Q: The target is an SCP2 domain-containing protein from Oceanospirillales: MKFRLLLIGLGFLMKRASSNNPAFIKKLEGKDMSFEISSDDGVCRAFRVKDNKVSSSGGQAKDPEFCLRFNTAEEGFKALTAKNAQLAFMKGIQDKTIRVEGNPMSLMWFQGIAGMVVPKKKKKKKKEAA

The starting antibody Fv, numbered sequentially along each chain, is: VH: EVQLQESGPSLVKPSQTLSLTCSVTGDSDFFQLWSWIRKFPGNKLEYMGYIFLGVQTNYHPSLKSRISITRDTSKNQYYLQLNSVTTEDTATYYCAREPENYWGQGTSVTVSS VL: DIVLTQSPATLSVTPGDSVSLSCRASQSVGKDLHWYQQKSHESPRLLIKYAKELESGIPSRFSGSGSGTDFTLSINSVETEDFGMYFCQQVKSELLTFGGGTKLEIK

A: All the structures and binding effects here come from prediction, not measurement.

Q: What does VL E94K, in CDR-L3, do?

A: Computed binding goes up, and this mutant becomes the parent. The glutamate hydrogen-bonded to the backbone of target G102; lysine gives up that bond but still rests against the glycine. Removing a negative charge near target E101 may be worth more than the lost bond.

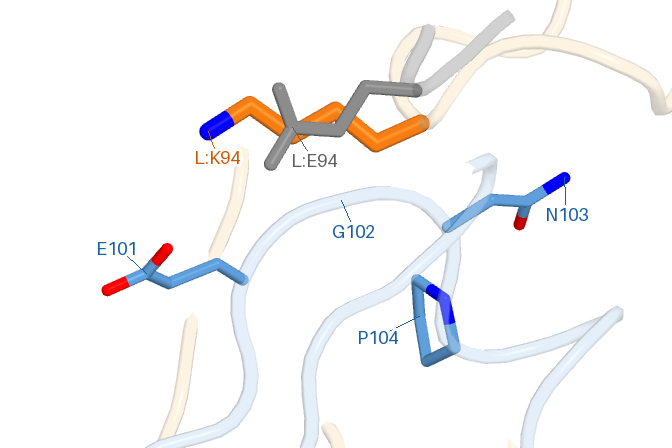
VL E94K beside target E101, G102, N103 and P104, with the old side chain gray, the new one orange and target residues blue. Here and below, any dashes link polar atoms that lie close in one sampled model; some don't hold up in repeat predictions, and the text doesn't count them.

Q: How about VH F30Y, in CDR-H1, with VL K94T?

A: The predicted effect is neutral, so the parent stays. VH F30 touched target Q86 and K127, with a backbone hydrogen bond to Q86, whereas tyrosine lies against target L87 and M90. Threonine only grazes target G102 and N103, and VH F31 picks up target L107. Gains and losses may cancel.

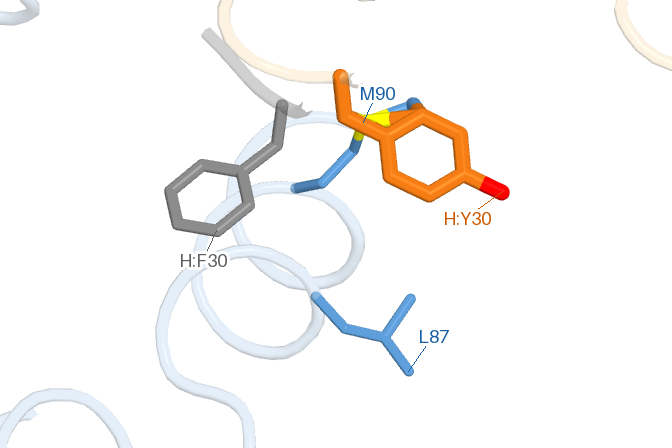
VH F30Y near target L87 and M90, with the old binder overlaid on the new pose.

Q: And VH F30Y paired with VL D32S, in CDR-L1?

A: Computed binding holds level, and neither is kept. Tyrosine again meets target M90. VL D32 formed a salt bridge with target K31 but also sat near the like-charged target E65. Serine makes no lasting contact, so it may shed an attraction and a repulsion together.

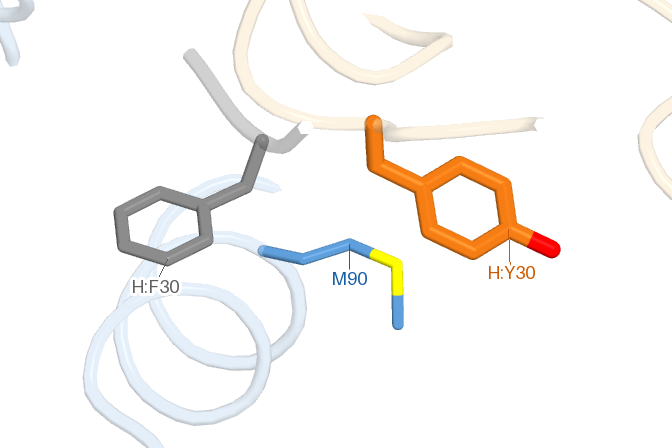
VH F30Y near target M90, with the old binder superimposed on the new pose.

Q: What happens with VH L53R, in CDR-H2?

A: The calculation disfavors it. Leucine lay against target F89 and M90, a hydrophobic patch on a helix. Arginine instead hydrogen-bonds to target Q111, while VH F31 loses target M108 and VH P99 loses target M105. One polar bond seems a poor exchange for that nonpolar packing.

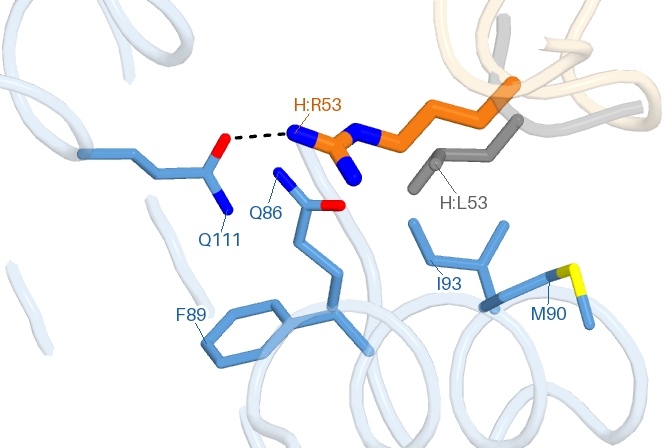
VH L53R among target Q86, F89, M90, I93 and Q111.

Q: What about VH F30T with VL D32K?

A: The predicted effect is negative. Threonine merely brushes target M90. The lysine forms a salt bridge with target E65 but faces the positive target K31, and VL K92 loses its own bridge to E65, suggesting that the two VL lysines compete. Packing on target G30 and M105 also drops away, though the cost cannot be assigned to one substitution.

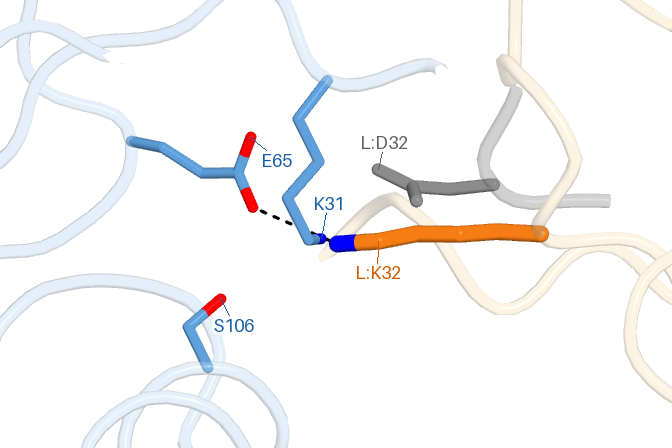
VL D32K with target K31, E65 and S106.

Q: How does VH Q56I, in CDR-H2, compare?

A: The calculation has no real preference, so glutamine stays. Its hydrogen bond to the backbone of target V100, in a strand, gives way to isoleucine packing on target I93. That nonpolar contact may offset both the bond and the contacts lost elsewhere with target P104, M105 and M108.

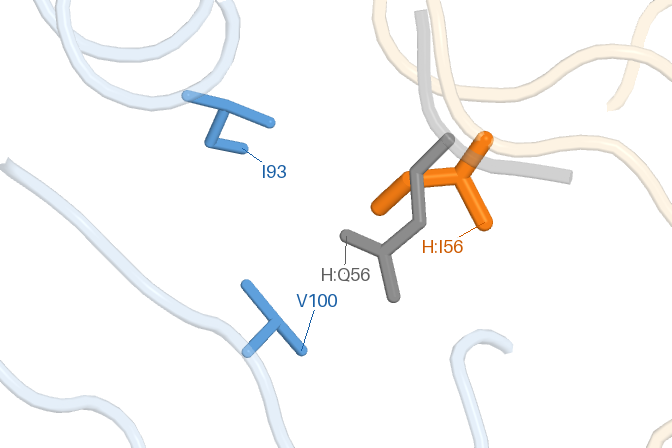
VH Q56I beside target I93 and V100.

Q: Take VH Y50M, in CDR-H2, with VL K92E, in CDR-L3.

A: Computed binding goes down sharply, and no reliable complex is predicted. In the parent, VH Y50 sits against target P104, while VL K92 makes a salt bridge with target E65 and a backbone hydrogen bond to target N103. Glutamate would plausibly repel E65, but losing the aromatic ring could matter too.

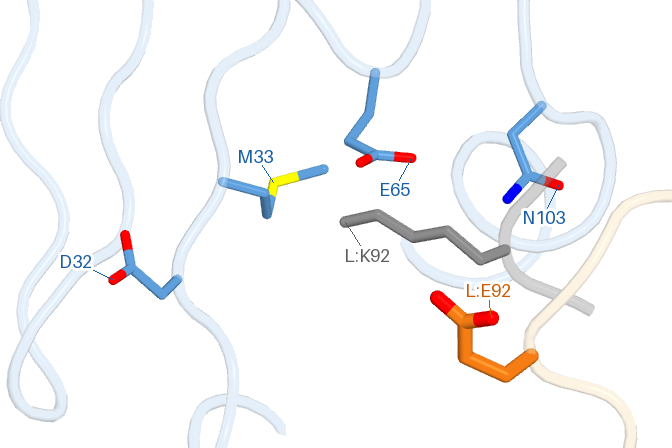
VL K92E with target D32, M33, E65 and N103.

Q: What does VH F31L, in CDR-H1, change?

A: Computed binding is about the same, and the parent stands. Phenylalanine reached target F89, M108 and Q111; the smaller leucine keeps only Q111, and VH Q56 loses its bond to target V100. The contacts do not explain why this is tolerated.

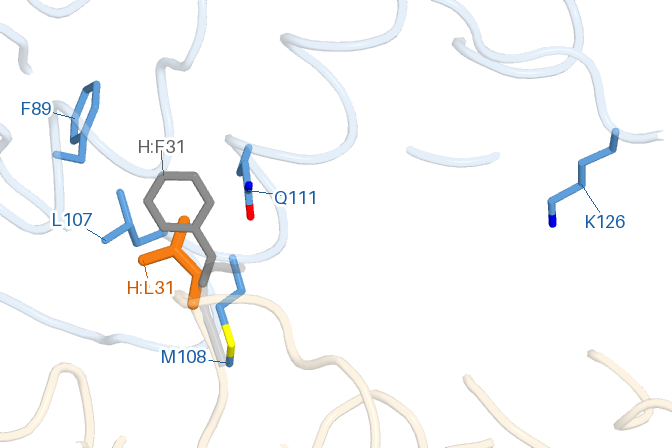
VH F31L amid target F89, L107, M108, Q111 and K126.

Q: And VH F30T together with VH V55Q, in CDR-H2?

A: The predicted effect is neutral, and neither carries forward. Threonine skims target Q86 and M90, and glutamine replaces valine's packing on target I93 with glancing contact to I93 and K96. In possible compensation, VH F31 gains target L107, while VL L96 takes over target M105 from VH P99.

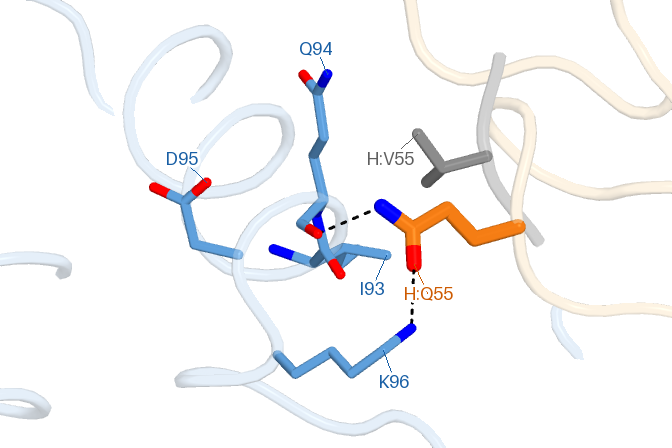
VH V55Q near target I93, Q94, D95 and K96.

Q: What about VH V55Q with VL K31I, in CDR-L1?

A: The calculation favors this pair, which becomes the parent. The VL lysine touched only target G30; isoleucine covers both G30 and K31 of that target loop and removes a positive charge beside the target's lysine. Glutamine still makes only light contact. The pose shifts, with VH F31 gaining target L107 and a backbone bond to target Q111, while some packing on target P104 and M108 goes. VL K31I looks the likelier contributor, but it is not tested alone.

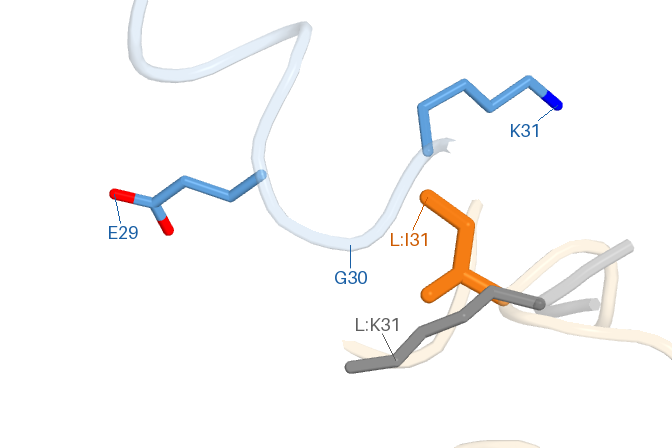
VL K31I against target E29, G30 and K31.

Q: How does VH Q55V fare with VL V91I, in CDR-L3?

A: Computed binding goes up, and both pass into the parent. The restored valine packs on target I93 and Q94, which glutamine only grazed. Isoleucine keeps the contact with target M105 and adds a backbone hydrogen bond to target N103. VH F30 also bonds to target Q86, and VH F31 reaches target A85 and Q86, although VH L53 loses target I93 and V100. A closer nonpolar fit at either site could explain the gain.

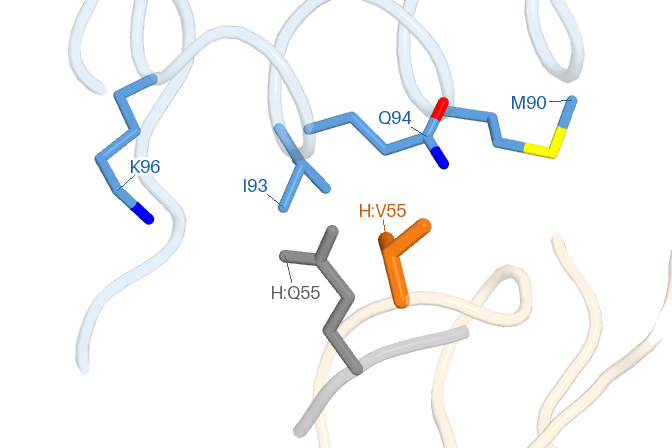
VH Q55V beside target M90, I93, Q94 and K96.

Q: What follows from VH Q32L, in CDR-H1, with VL K92S?

A: The predicted effect is strongly negative. VH position 32 hardly meets the target either way, brushing Q86 before and M108 after. Serine keeps the backbone bond to target N103 but loses lysine's packing and salt bridge with target E65. Both mutants that remove this lysine fare badly, which points to the charge pair, though each carries a second substitution.

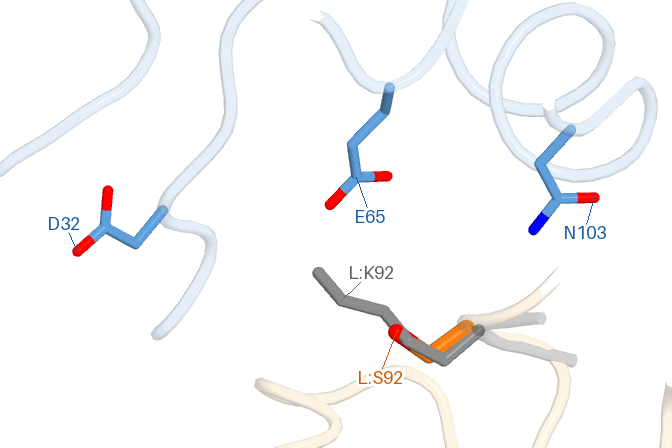
VL K92S with target D32, E65 and N103.

Q: And VH D29E, in CDR-H1, with VH F52N, in CDR-H2?

A: The calculation heavily disfavors them. The phenylalanine ring lay across target I93, P104, L107 and M108, and the small, polar asparagine holds none of them. Glutamate leaves aspartate's contact with target K123 and just skims target Q86 and Q111. The pose moves, and CDR-H1 loses backbone bonds to both glutamines. Uncovering the hydrophobic patch is probably the larger cost.

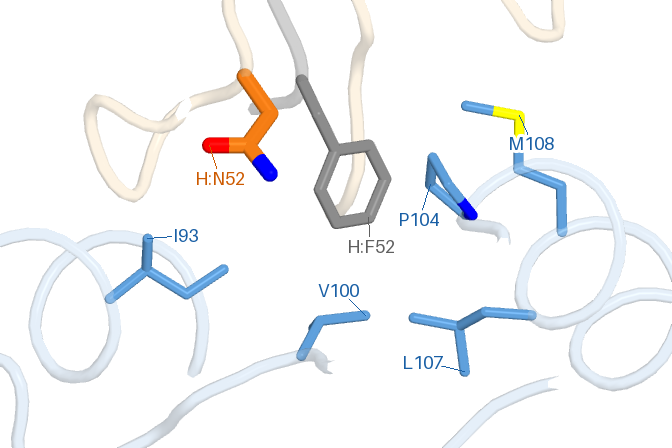
VH F52N among target I93, V100, P104, L107 and M108.

Q: What about VH Q56M with VL E53W, in CDR-L2?

A: Computed binding goes down. Methionine touches target V100 but cannot replace glutamine's backbone bond, and tryptophan trades a salt bridge with target K27 for packing on target K26. VH S28 and F30 also lose their bonds to target Q86. Since isoleucine was tolerated at VH 56 in an earlier parent, the lost salt bridge may matter more.

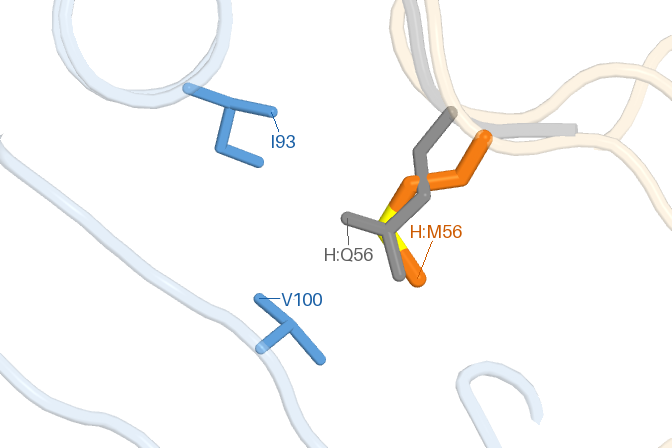
VH Q56M beside target I93 and V100.

Q: Does VL S93K, in CDR-L3, make a difference?

A: The predicted effect is negligible, so serine stays. Either residue only brushes target N103, suggesting that this side chain contributes little. VL K92 gains a bond to the backbone of target D32 and VL K94 gains target G102, without evident benefit.

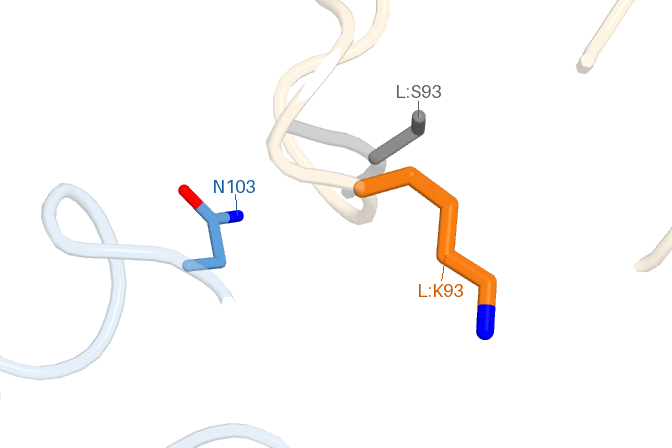
VL S93K next to target N103.

Q: How about VH F31T with VH F52G?

A: Computed binding goes down steeply. VH F31 touched target A85, Q86, F89, L107 and Q111, whereas threonine makes only faint contacts. Glycine has no side chain to cover the patch under VH F52. The pose shifts and the backbone bonds to target Q86 disappear. New packing by VH F30 on target M90 and VH L53 on target P104 apparently cannot replace the two rings.

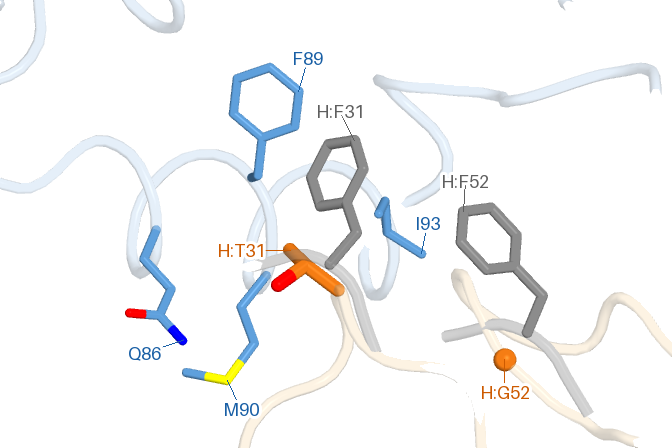
VH F31T and F52G near target Q86, F89, M90 and I93, with the old binder overlaid on the new pose.

Q: And VH Q56R with VL K94Q?

A: This mutant is disfavored by the calculation. Arginine keeps the bond to target V100 and adds one to the backbone of target G102, and glutamine touches target G102 as well as N103. Elsewhere, VH contacts with target A85, F89 and Q94 go, while ones with target Q86 and I93 appear. That rearrangement or the lost VL charge may be responsible; the contacts do not settle it.

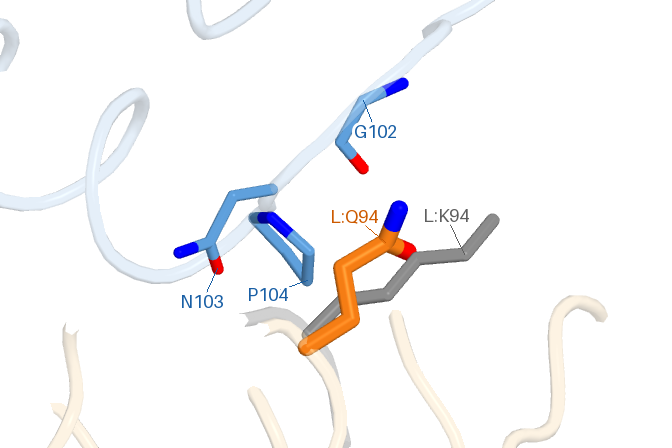
VL K94Q beside target G102, N103 and P104.

Q: Which design comes out best overall?

A: The one carrying VL K31I, V91I and E94K, with VH back at its starting sequence. Its computed binding is far above the start, and its interface is predicted with confidence: VH: EVQLQESGPSLVKPSQTLSLTCSVTGDSDFFQLWSWIRKFPGNKLEYMGYIFLGVQTNYHPSLKSRISITRDTSKNQYYLQLNSVTTEDTATYYCAREPENYWGQGTSVTVSS VL: DIVLTQSPATLSVTPGDSVSLSCRASQSVGIDLHWYQQKSHESPRLLIKYAKELESGIPSRFSGSGSGTDFTLSINSVETEDFGMYFCQQIKSKLLTFGGGTKLEIK

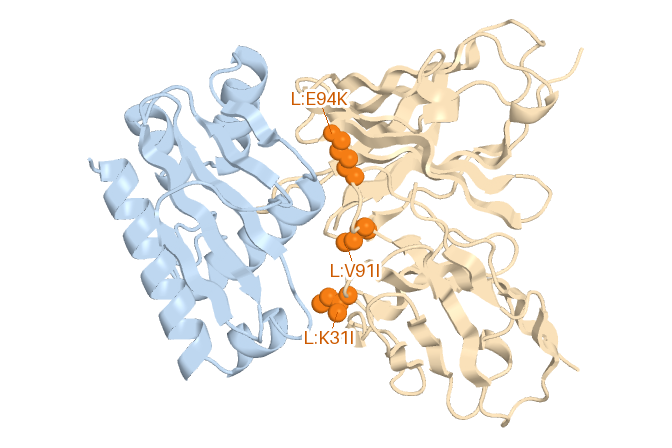
The whole final complex, with the target pale blue, the binder pale orange and side chains that differ from the start as orange spheres.

Q: What does this target want from a binder?

A: The predictions favor nonpolar cover for the helical face formed by target F89, I93, P104, L107 and M108. That means an aromatic ring at VH 52, supported by VH L33, Y50, L53 and V55, and a sizeable hydrophobe at VH 31, where leucine is tolerated. CDR-H1 backbone bonds hold target Q86 and Q111, while VH 30 and VL 93 appear more forgiving.

On the VL side, they favor lysine at 92 against target E65, lysine over glutamate at 94, and probably glutamate at 53 against target K27. The best design also has isoleucine at VL 31, on the target G30–K31 loop, and at VL 91, on target M105.

They disfavor arginine at VH 53 and, on the evidence of paired substitutions, small or polar residues at VH 52, lysine at VL 32 and loss of the positive charge at VL 92. An extra hydrogen bond does not reliably make up for lost hydrophobic packing.